# Mutating a minibinder against a Sel1 repeat protein

The target is a Sel1 domain repeat-containing protein from Candidatus Amoebophilus asiaticus.

Target sequence: MYQYGESVDKDYVKVVGWYQKAAAQGLARAQHNLGILYANGRGINKDEEQAVAWHQKAAEQGNMYAQNNLGDMYHKGWGVEKNDIKALKWYERAASQGDAEVQYNLERMYYNGWG

Starting binder sequence: MPRSSFRRALENEPLEIEMAALLSEVIESGLPEEVSRRVHKILQKADSADEKRRAIEEARRIIEEAKRAQ

Backbone model:
């Protein structure tokens, strides 16, 4: 009997384990994905502070998706105290890497006086 | 807290899961650090599904070749 789809939830426990090892080695994609797993509580207990910590590590390495997500976390106060100054700084770094959607959103934030 | 709109929320793609498995495998393999750096570089660049499939195939080849050279 072949188990298609049945092991997806069990696979997320294994996926967390794999990402934990890779993230500890400093792989930015893994740090970013581990942050998402913590934020959603998939395969691991939901922990917003851990999600911020891992997103921060990936963002510091230039992962633009982690930079954008960390901006969102500061803007909304998810796992950290709300701080639009820090949110703008992280959004600016993500935008500098050519993400047009982030660039547009950043321009709107400046126009609306956030920060 | 709603997280469904997170940019590049962990895409529910078997490809991301497979890439995570490959990263874990090369780290635990005892292979030279050069192998881990090559695999990391290839996987980090892959953004589209096609790029991810090609990166996975190349990473597997690199890992298997390195294991046979031990």
């Amino acid at each position: 009997m072949y188990q298609y789809g049945e092991s997806v939830d069990k696979d997320y426990v294994k996926v967390v384990g794999w990402y934990q090892k890779a993230a500890a080695q400093g792989l930015a994609r893994a740090q970013h994905n581990l942050g998402i797993l913590y934020a959603n509580g998939r395969g691991i207990n939901k922990d917003e502070e851990q999600a911020v910590a891992w997103h921060q590590k990936a963002a510091e390495q230039g992962n633009m998706y982690a930079q954008n997500n960390l901006g969102d976390m500061y803007h909304k106060g998810w796992g950290v105290e709300k701080n639009d100054i820090k949110a703008l700084k992280w959004y600016e770094r993500a935008a500098s890497q050519g993400d047009a959607e982030v660039q547009y959103n950043l321009e709107r934030m400046y126009y609306n006086g956030w920060g | 807290m709603p997280r469904s709109s997170f940019r590049r929320a962990l895409e529910n793609e078997p490809l991301e899961i497979e890439m995570a498995a490959l990263l874990s495998e090369v780290i635990e393999s005892g292979l030279p650090e050069e192998v881990s750096r090559r695999v990391h570089k290839i996987l980090q660049k892959a953004d589209s599904a096609d790029e991810k499939r090609r990166a996975i195939e190349e990473a597997r080849r690199i890992i298997e070749e390195a294991k046979r050279a031990q």

Every structure and every verdict on binding here is computed, not measured.

## Round 1: R3K

In the binder's R3K variant, predicted recognition of the target is intact. R3, in the N-terminal loop, forms a salt bridge with target E48 and lies against target W78. Lysine keeps the charge but finds no lasting partner. Binder R8 also loses a backbone hydrogen bond to target H32, though a new salt bridge from binder R7 to target E101 may compensate. The starting design stays.

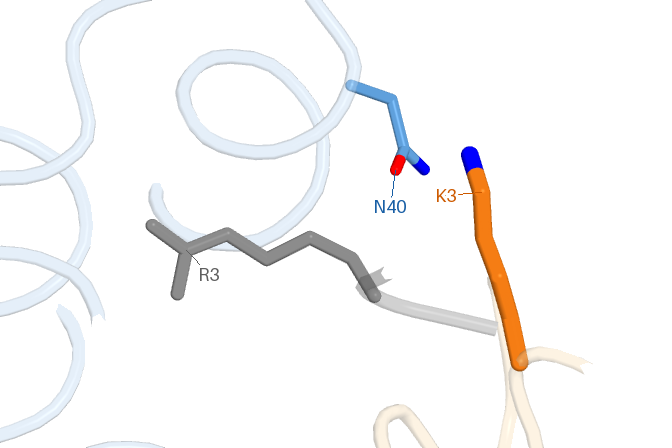
R3K near target N40, with the old binder laid onto the new pose, the old side chain gray, the new one orange and the target blue. In every panel, a dashed line is a polar contact in that particular model; the description keeps to bonds found in a majority of the models.

## Round 2: R8K and E28S

If R8K and E28S go ahead, the best design so far is expected to be roughly matched as a binder. The pose shifts, and loop residue 8 leaves target H32 and Y65 for salt bridges with target D99 and E101. In helix 1, S28 offers target K21 a hydrogen bond in place of a salt bridge. Gains and losses may cancel, and neither mutation is kept.

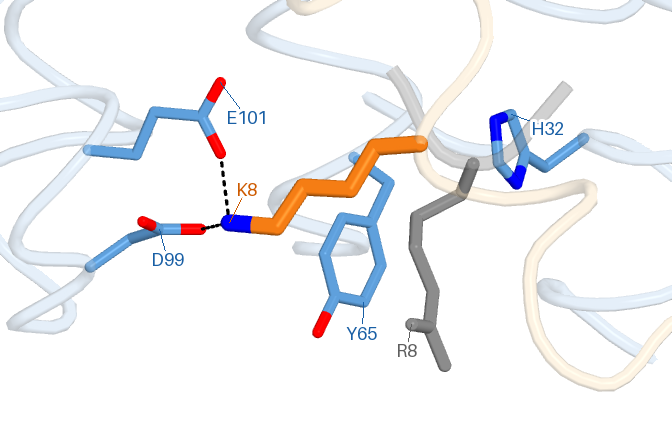
R8K with target H32, Y65, D99 and E101.

## Round 3: L10R and I27Y

With L10R and I27Y, the binder's predicted hold on the target is weaker. Loop residue L10 originally grazes target Y19, N33 and I36, while I27 in helix 1 rests on target Q25. The variant cannot be placed reliably, so contacts cannot show whether added charge or bulk is responsible. Both mutations are dropped.

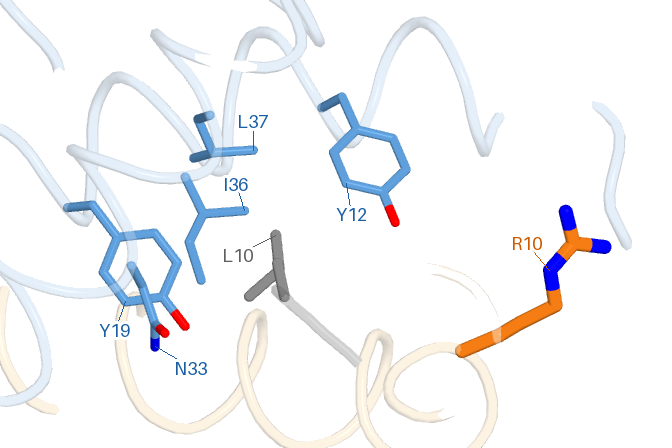
L10R laid onto the earlier pose, with target Y12, Y19, N33, I36 and L37.

## Round 4: N12D and L23M

N12D with L23M is predicted to favor complex formation. Loop residue 12 gives up its hydrogen bond to target Y12, and binder E13 takes it over. In helix 1, methionine meets target A22 and L27 as leucine does, though its flexible, unbranched chain may fit them better. This round cannot separate the two mutations, and both are carried forward.

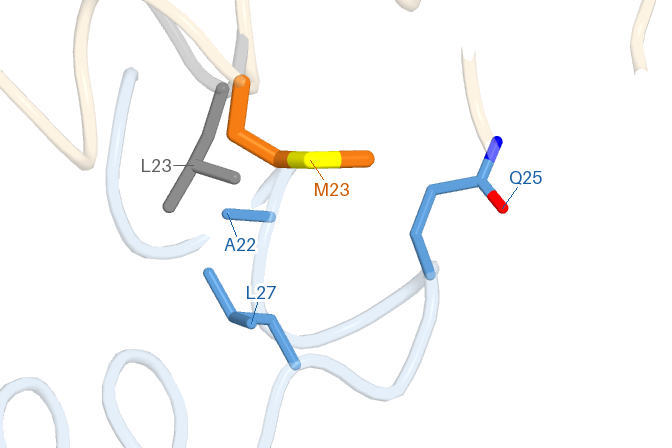
L23M with target A22, Q25 and L27.

## Round 5: E16D

The expectation is that E16D leaves binding essentially unchanged. In helix 1, aspartate retains glutamate's salt bridge to target R29 and hydrogen bond to target N33, while a backbone hydrogen bond to target Y19 disappears. Nearby contacts rearrange, and the carboxylate seems to matter more than its reach. E16 stays.

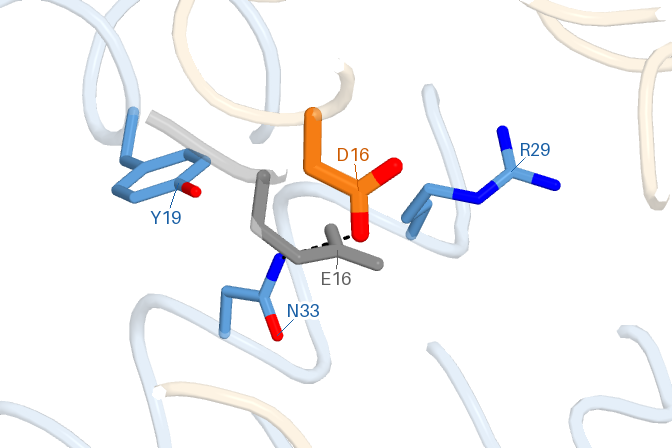
E16D with target Y19, R29 and N33.

## Round 6: L10G

With L10G on the binder, predicted affinity increases relative to the best design so far. Glycine gives up leucine's contact with target N33, yet binder E16 now lies against target R29, binder L43 meets target L27, and binder H40 hydrogen-bonds to the backbone of target Q25. A smaller, more flexible loop residue may let the helices settle. L10G is kept.

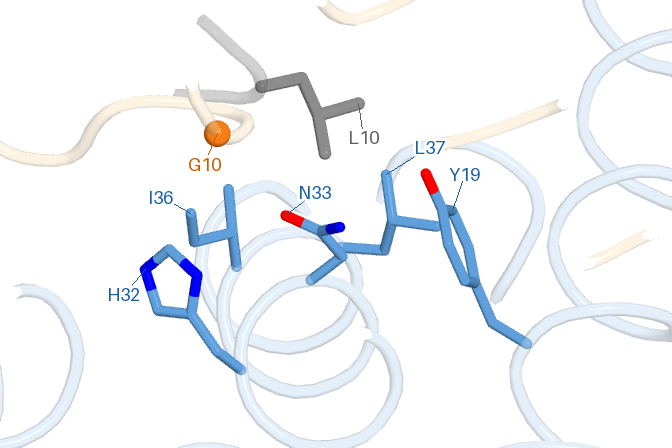
L10G with target Y19, H32, N33, I36 and L37.

## Round 7: L43S and Q44N

In the variant with L43S and Q44N, predicted recognition of the target is far poorer. Both helix 2 residues lose their packing against target L27. Asparagine, one carbon shorter than glutamine, also loses the hydrogen bonds to target Q61 and the backbone of target A28. These side chains probably reach too short a distance, and neither is kept.

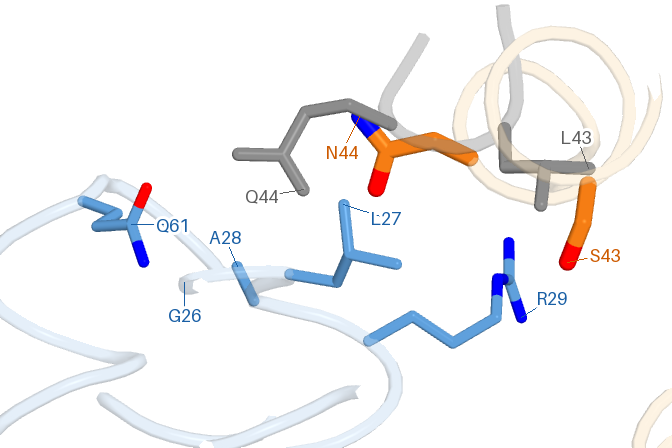
Q44N and L43S with target G26, L27, A28, R29 and Q61.

## Round 8: L43Y and A46R

If L43Y and A46R go ahead, the best design so far is expected to remain much the better binder. Y43 still covers target L27, but residue 46, in the loop after helix 2, loses its backbone hydrogen bond to target R29, and the pose moves. The bulky ring, or repulsion between the two arginines, could be the cause. Both mutations are discarded.

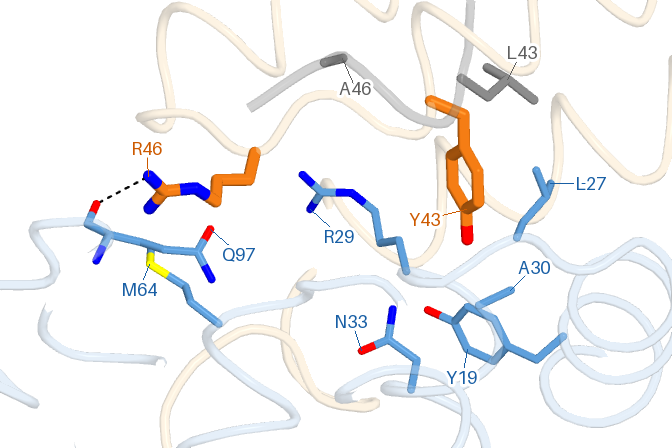
L43Y and A46R with target residues including Y19, L27, R29 and N33.

## Round 9: E16R and A20R

With E16R and A20R, the binder's modelled hold on the target is far weaker. No dependable pose emerges, leaving only the old helix 1 contacts as clues. E16R puts a positive charge where an acid pairs with target R29, and A20R may crowd target W18 and Y19, against which the small alanine fits. Neither is kept.

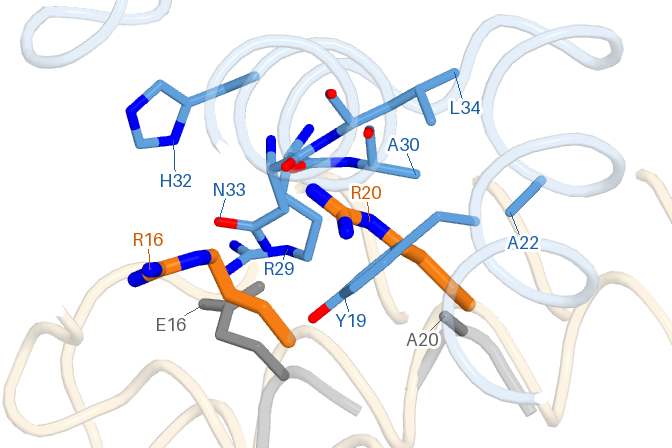
A20R and E16R laid onto the earlier pose, with target residues including Y19, A22, R29 and N33.

## Round 10: I27S and H40Y

I27S with H40Y is predicted to strongly disfavor complex formation. H40, in helix 2, hydrogen-bonds to the target backbone at Q25, G26 and L27, whereas tyrosine merely brushes target L27. S27 keeps contact with target Q25 but loses target K21. Tyrosine's distant hydroxyl may be poorly placed for this turn, though either mutation could contribute. Both are dropped.

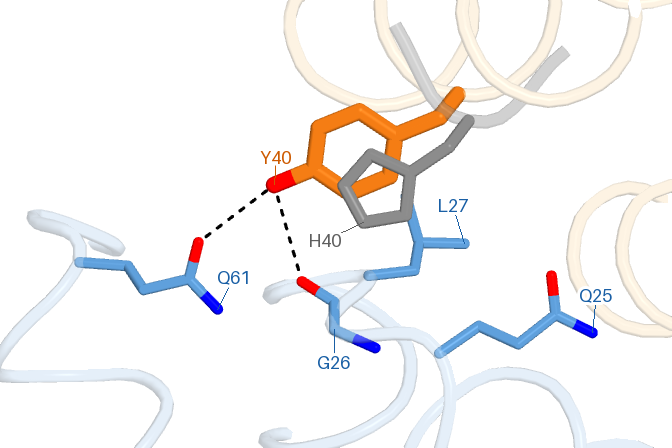
H40Y with target Q25, G26, L27 and Q61.

## Round 11: M23L

The prediction is that M23L greatly weakens binding. Leucine still touches target A22 and L27, but binder H40 loses its bond to the backbone of target Q25, and binder L43 parts from target L27. This lone reversal isolates the value of methionine in the current design, where it may help seat helix 2. M23 stays.

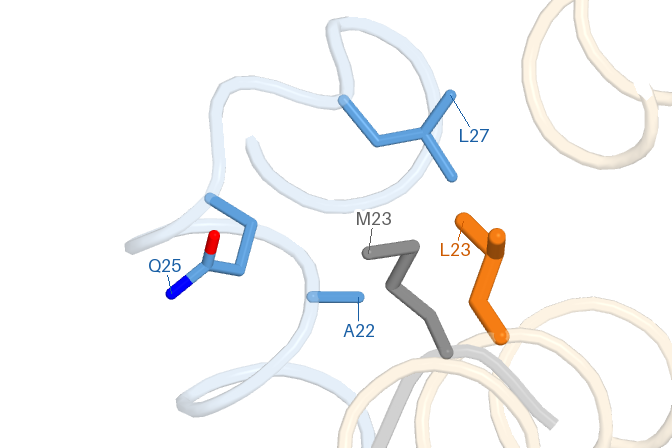
M23L with target A22, Q25 and L27.

## Round 12: E13Q and M23Q

With E13Q and M23Q on the binder, computed affinity falls far below that of the best design so far. Residue 13, in helix 1, loses its hydrogen bond to target Y12. Q23 still reaches target A22 and L27, but a polar amide probably suits those nonpolar side chains poorly. Binder H40 again loses bonds to the target backbone. Neither mutation is kept.

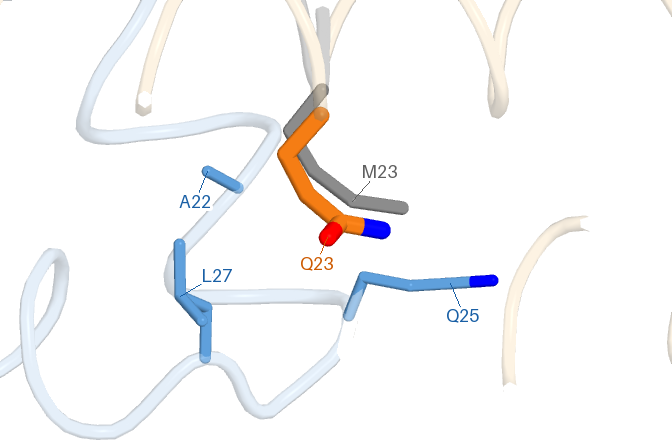
M23Q with target A22, Q25 and L27.

## Round 13: E11P and H40K

In the variant with E11P and H40K, predicted recognition of the target is better. Loop residue 11 has no persistent target contact before or after. K40 still lies along target G26 and L27 but keeps only the backbone bond to target Q25, while binder Q44 gains a backbone hydrogen bond with target R29. The contacts do not clearly explain the gain, although proline may usefully stiffen the loop. Both mutations are carried forward.

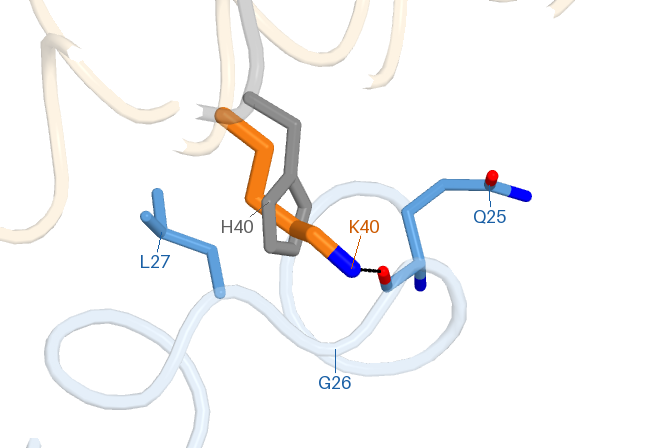
H40K with target Q25, G26 and L27.

## Round 14: E16V and K40S

If E16V and K40S go ahead, the best design so far is expected to be the better binder by a wide margin. The variant's placement is uncertain. Valine cannot reproduce glutamate's bonds to target R29 and N33, and serine is probably too short to replace lysine along target Q25, G26 and L27. Both are discarded.

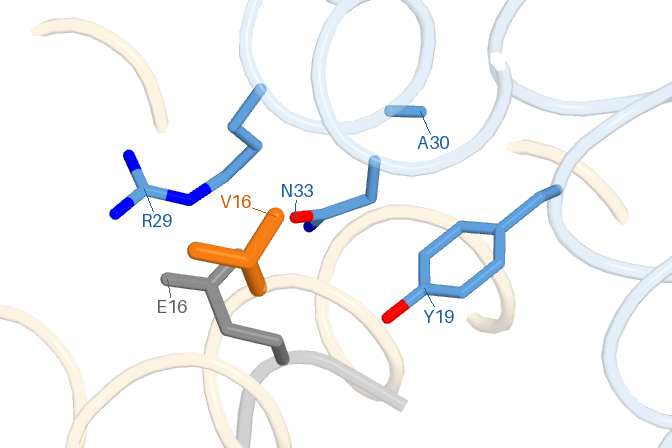
E16V laid onto the earlier pose, with target Y19, R29, A30 and N33.

## Round 15: R8K and E16N

With R8K and E16N, the binder's predicted hold on the target is weaker. Residue 8 leaves target Y65, and neutral N16 touches target R29 without the salt bridge or the hydrogen bond to target N33. Since similarly sized aspartate is tolerated in round 5, the missing charge is a plausible cause, though R8K may contribute. Neither is kept.

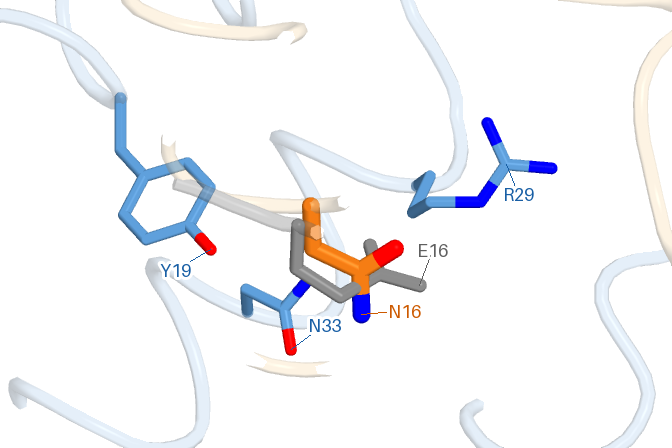
E16N with target Y19, R29 and N33.

## Round 16: S4W and L43N

S4W with L43N is predicted to disfavor complex formation severely. Loop residue 4, previously without a stable partner, now lies against target A39, M73 and W78. N43 keeps leucine's contacts but sets a polar group against target L27, and nearby binder K40 and Q44 lose contacts with target G26 and A28, respectively. Disturbing helix 2 may outweigh the new packing. Both mutations are dropped.

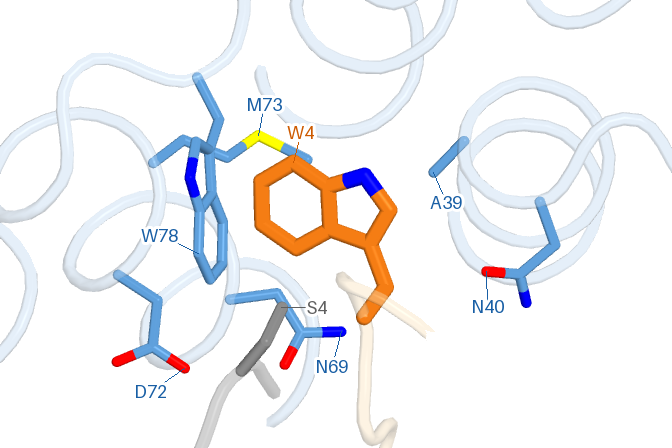
S4W, with the old binder laid onto the new pose, beside target residues including A39, M73 and W78.

## Round 17: S24A and I27V

The expectation is that S24A with I27V strengthens binding. In helix 1, A24 keeps serine's contacts with target W18 and K21, while V27 retains target Q25 and releases target K21. Binder S36 gains a hydrogen bond to target Q25. Alanine favors helices and may suit the tryptophan ring better, but the two effects are not separated. Both mutations are kept.

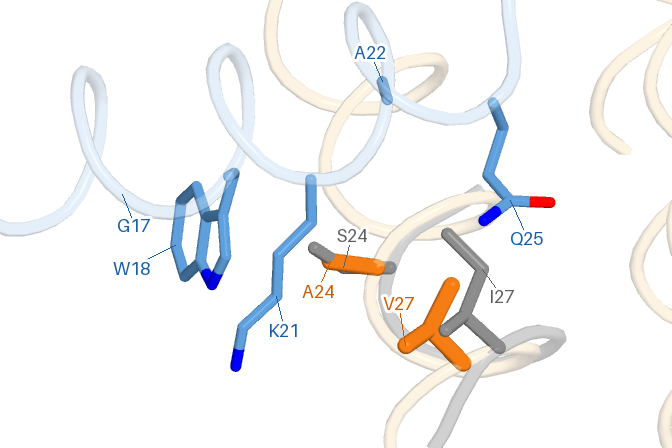
S24A and I27V with target G17, W18, K21, A22 and Q25.

## The design with L10G, E11P, N12D, L23M, S24A, I27V and H40K

The round 17 design is the best overall. Its interface is modelled with confidence, and it is predicted to bind far better than the start.

Final sequence: MPRSSFRRAGPDEPLEIEMAALMAEVVESGLPEEVSRRVKKILQKADSADEKRRAIEEARRIIEEAKRAQ

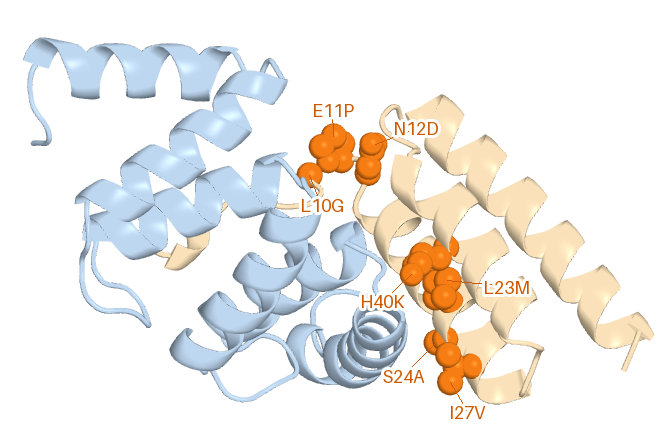
The final complex, with the target pale blue, the binder pale orange and side chains that differ from the start as orange spheres.

## What this target wants from a binder

Along helix 1, the predictions favor an acid at binder position 16, facing target R29 and N33, and methionine at 23, against target A22. Alanines at 20, 21 and 24 join binder I17 in covering target W18, and binder E13 bonds to target Y12.

Along helix 2, they favor side chains that engage the target from Q25 to R29: lysine or histidine at 40, leucine at 43 and glutamine at 44. This evidence comes from paired mutations, so each individual preference is less certain.

In the N-terminal loop, they favor glycine at 10 and accommodate proline at 11 and lysine at 3. Binder F6 nestles against target M73 and W78, although no round tests it.

The predictions argue against leucine at binder position 23 and, more tentatively, against glutamine there, a neutral or positive residue at 16, arginine at 20 or 46, tyrosine or serine at 40, and polar or bulky replacements at 43. New contacts elsewhere do not appear to make up for loosening helix 2 from the target's turn at G26 and L27.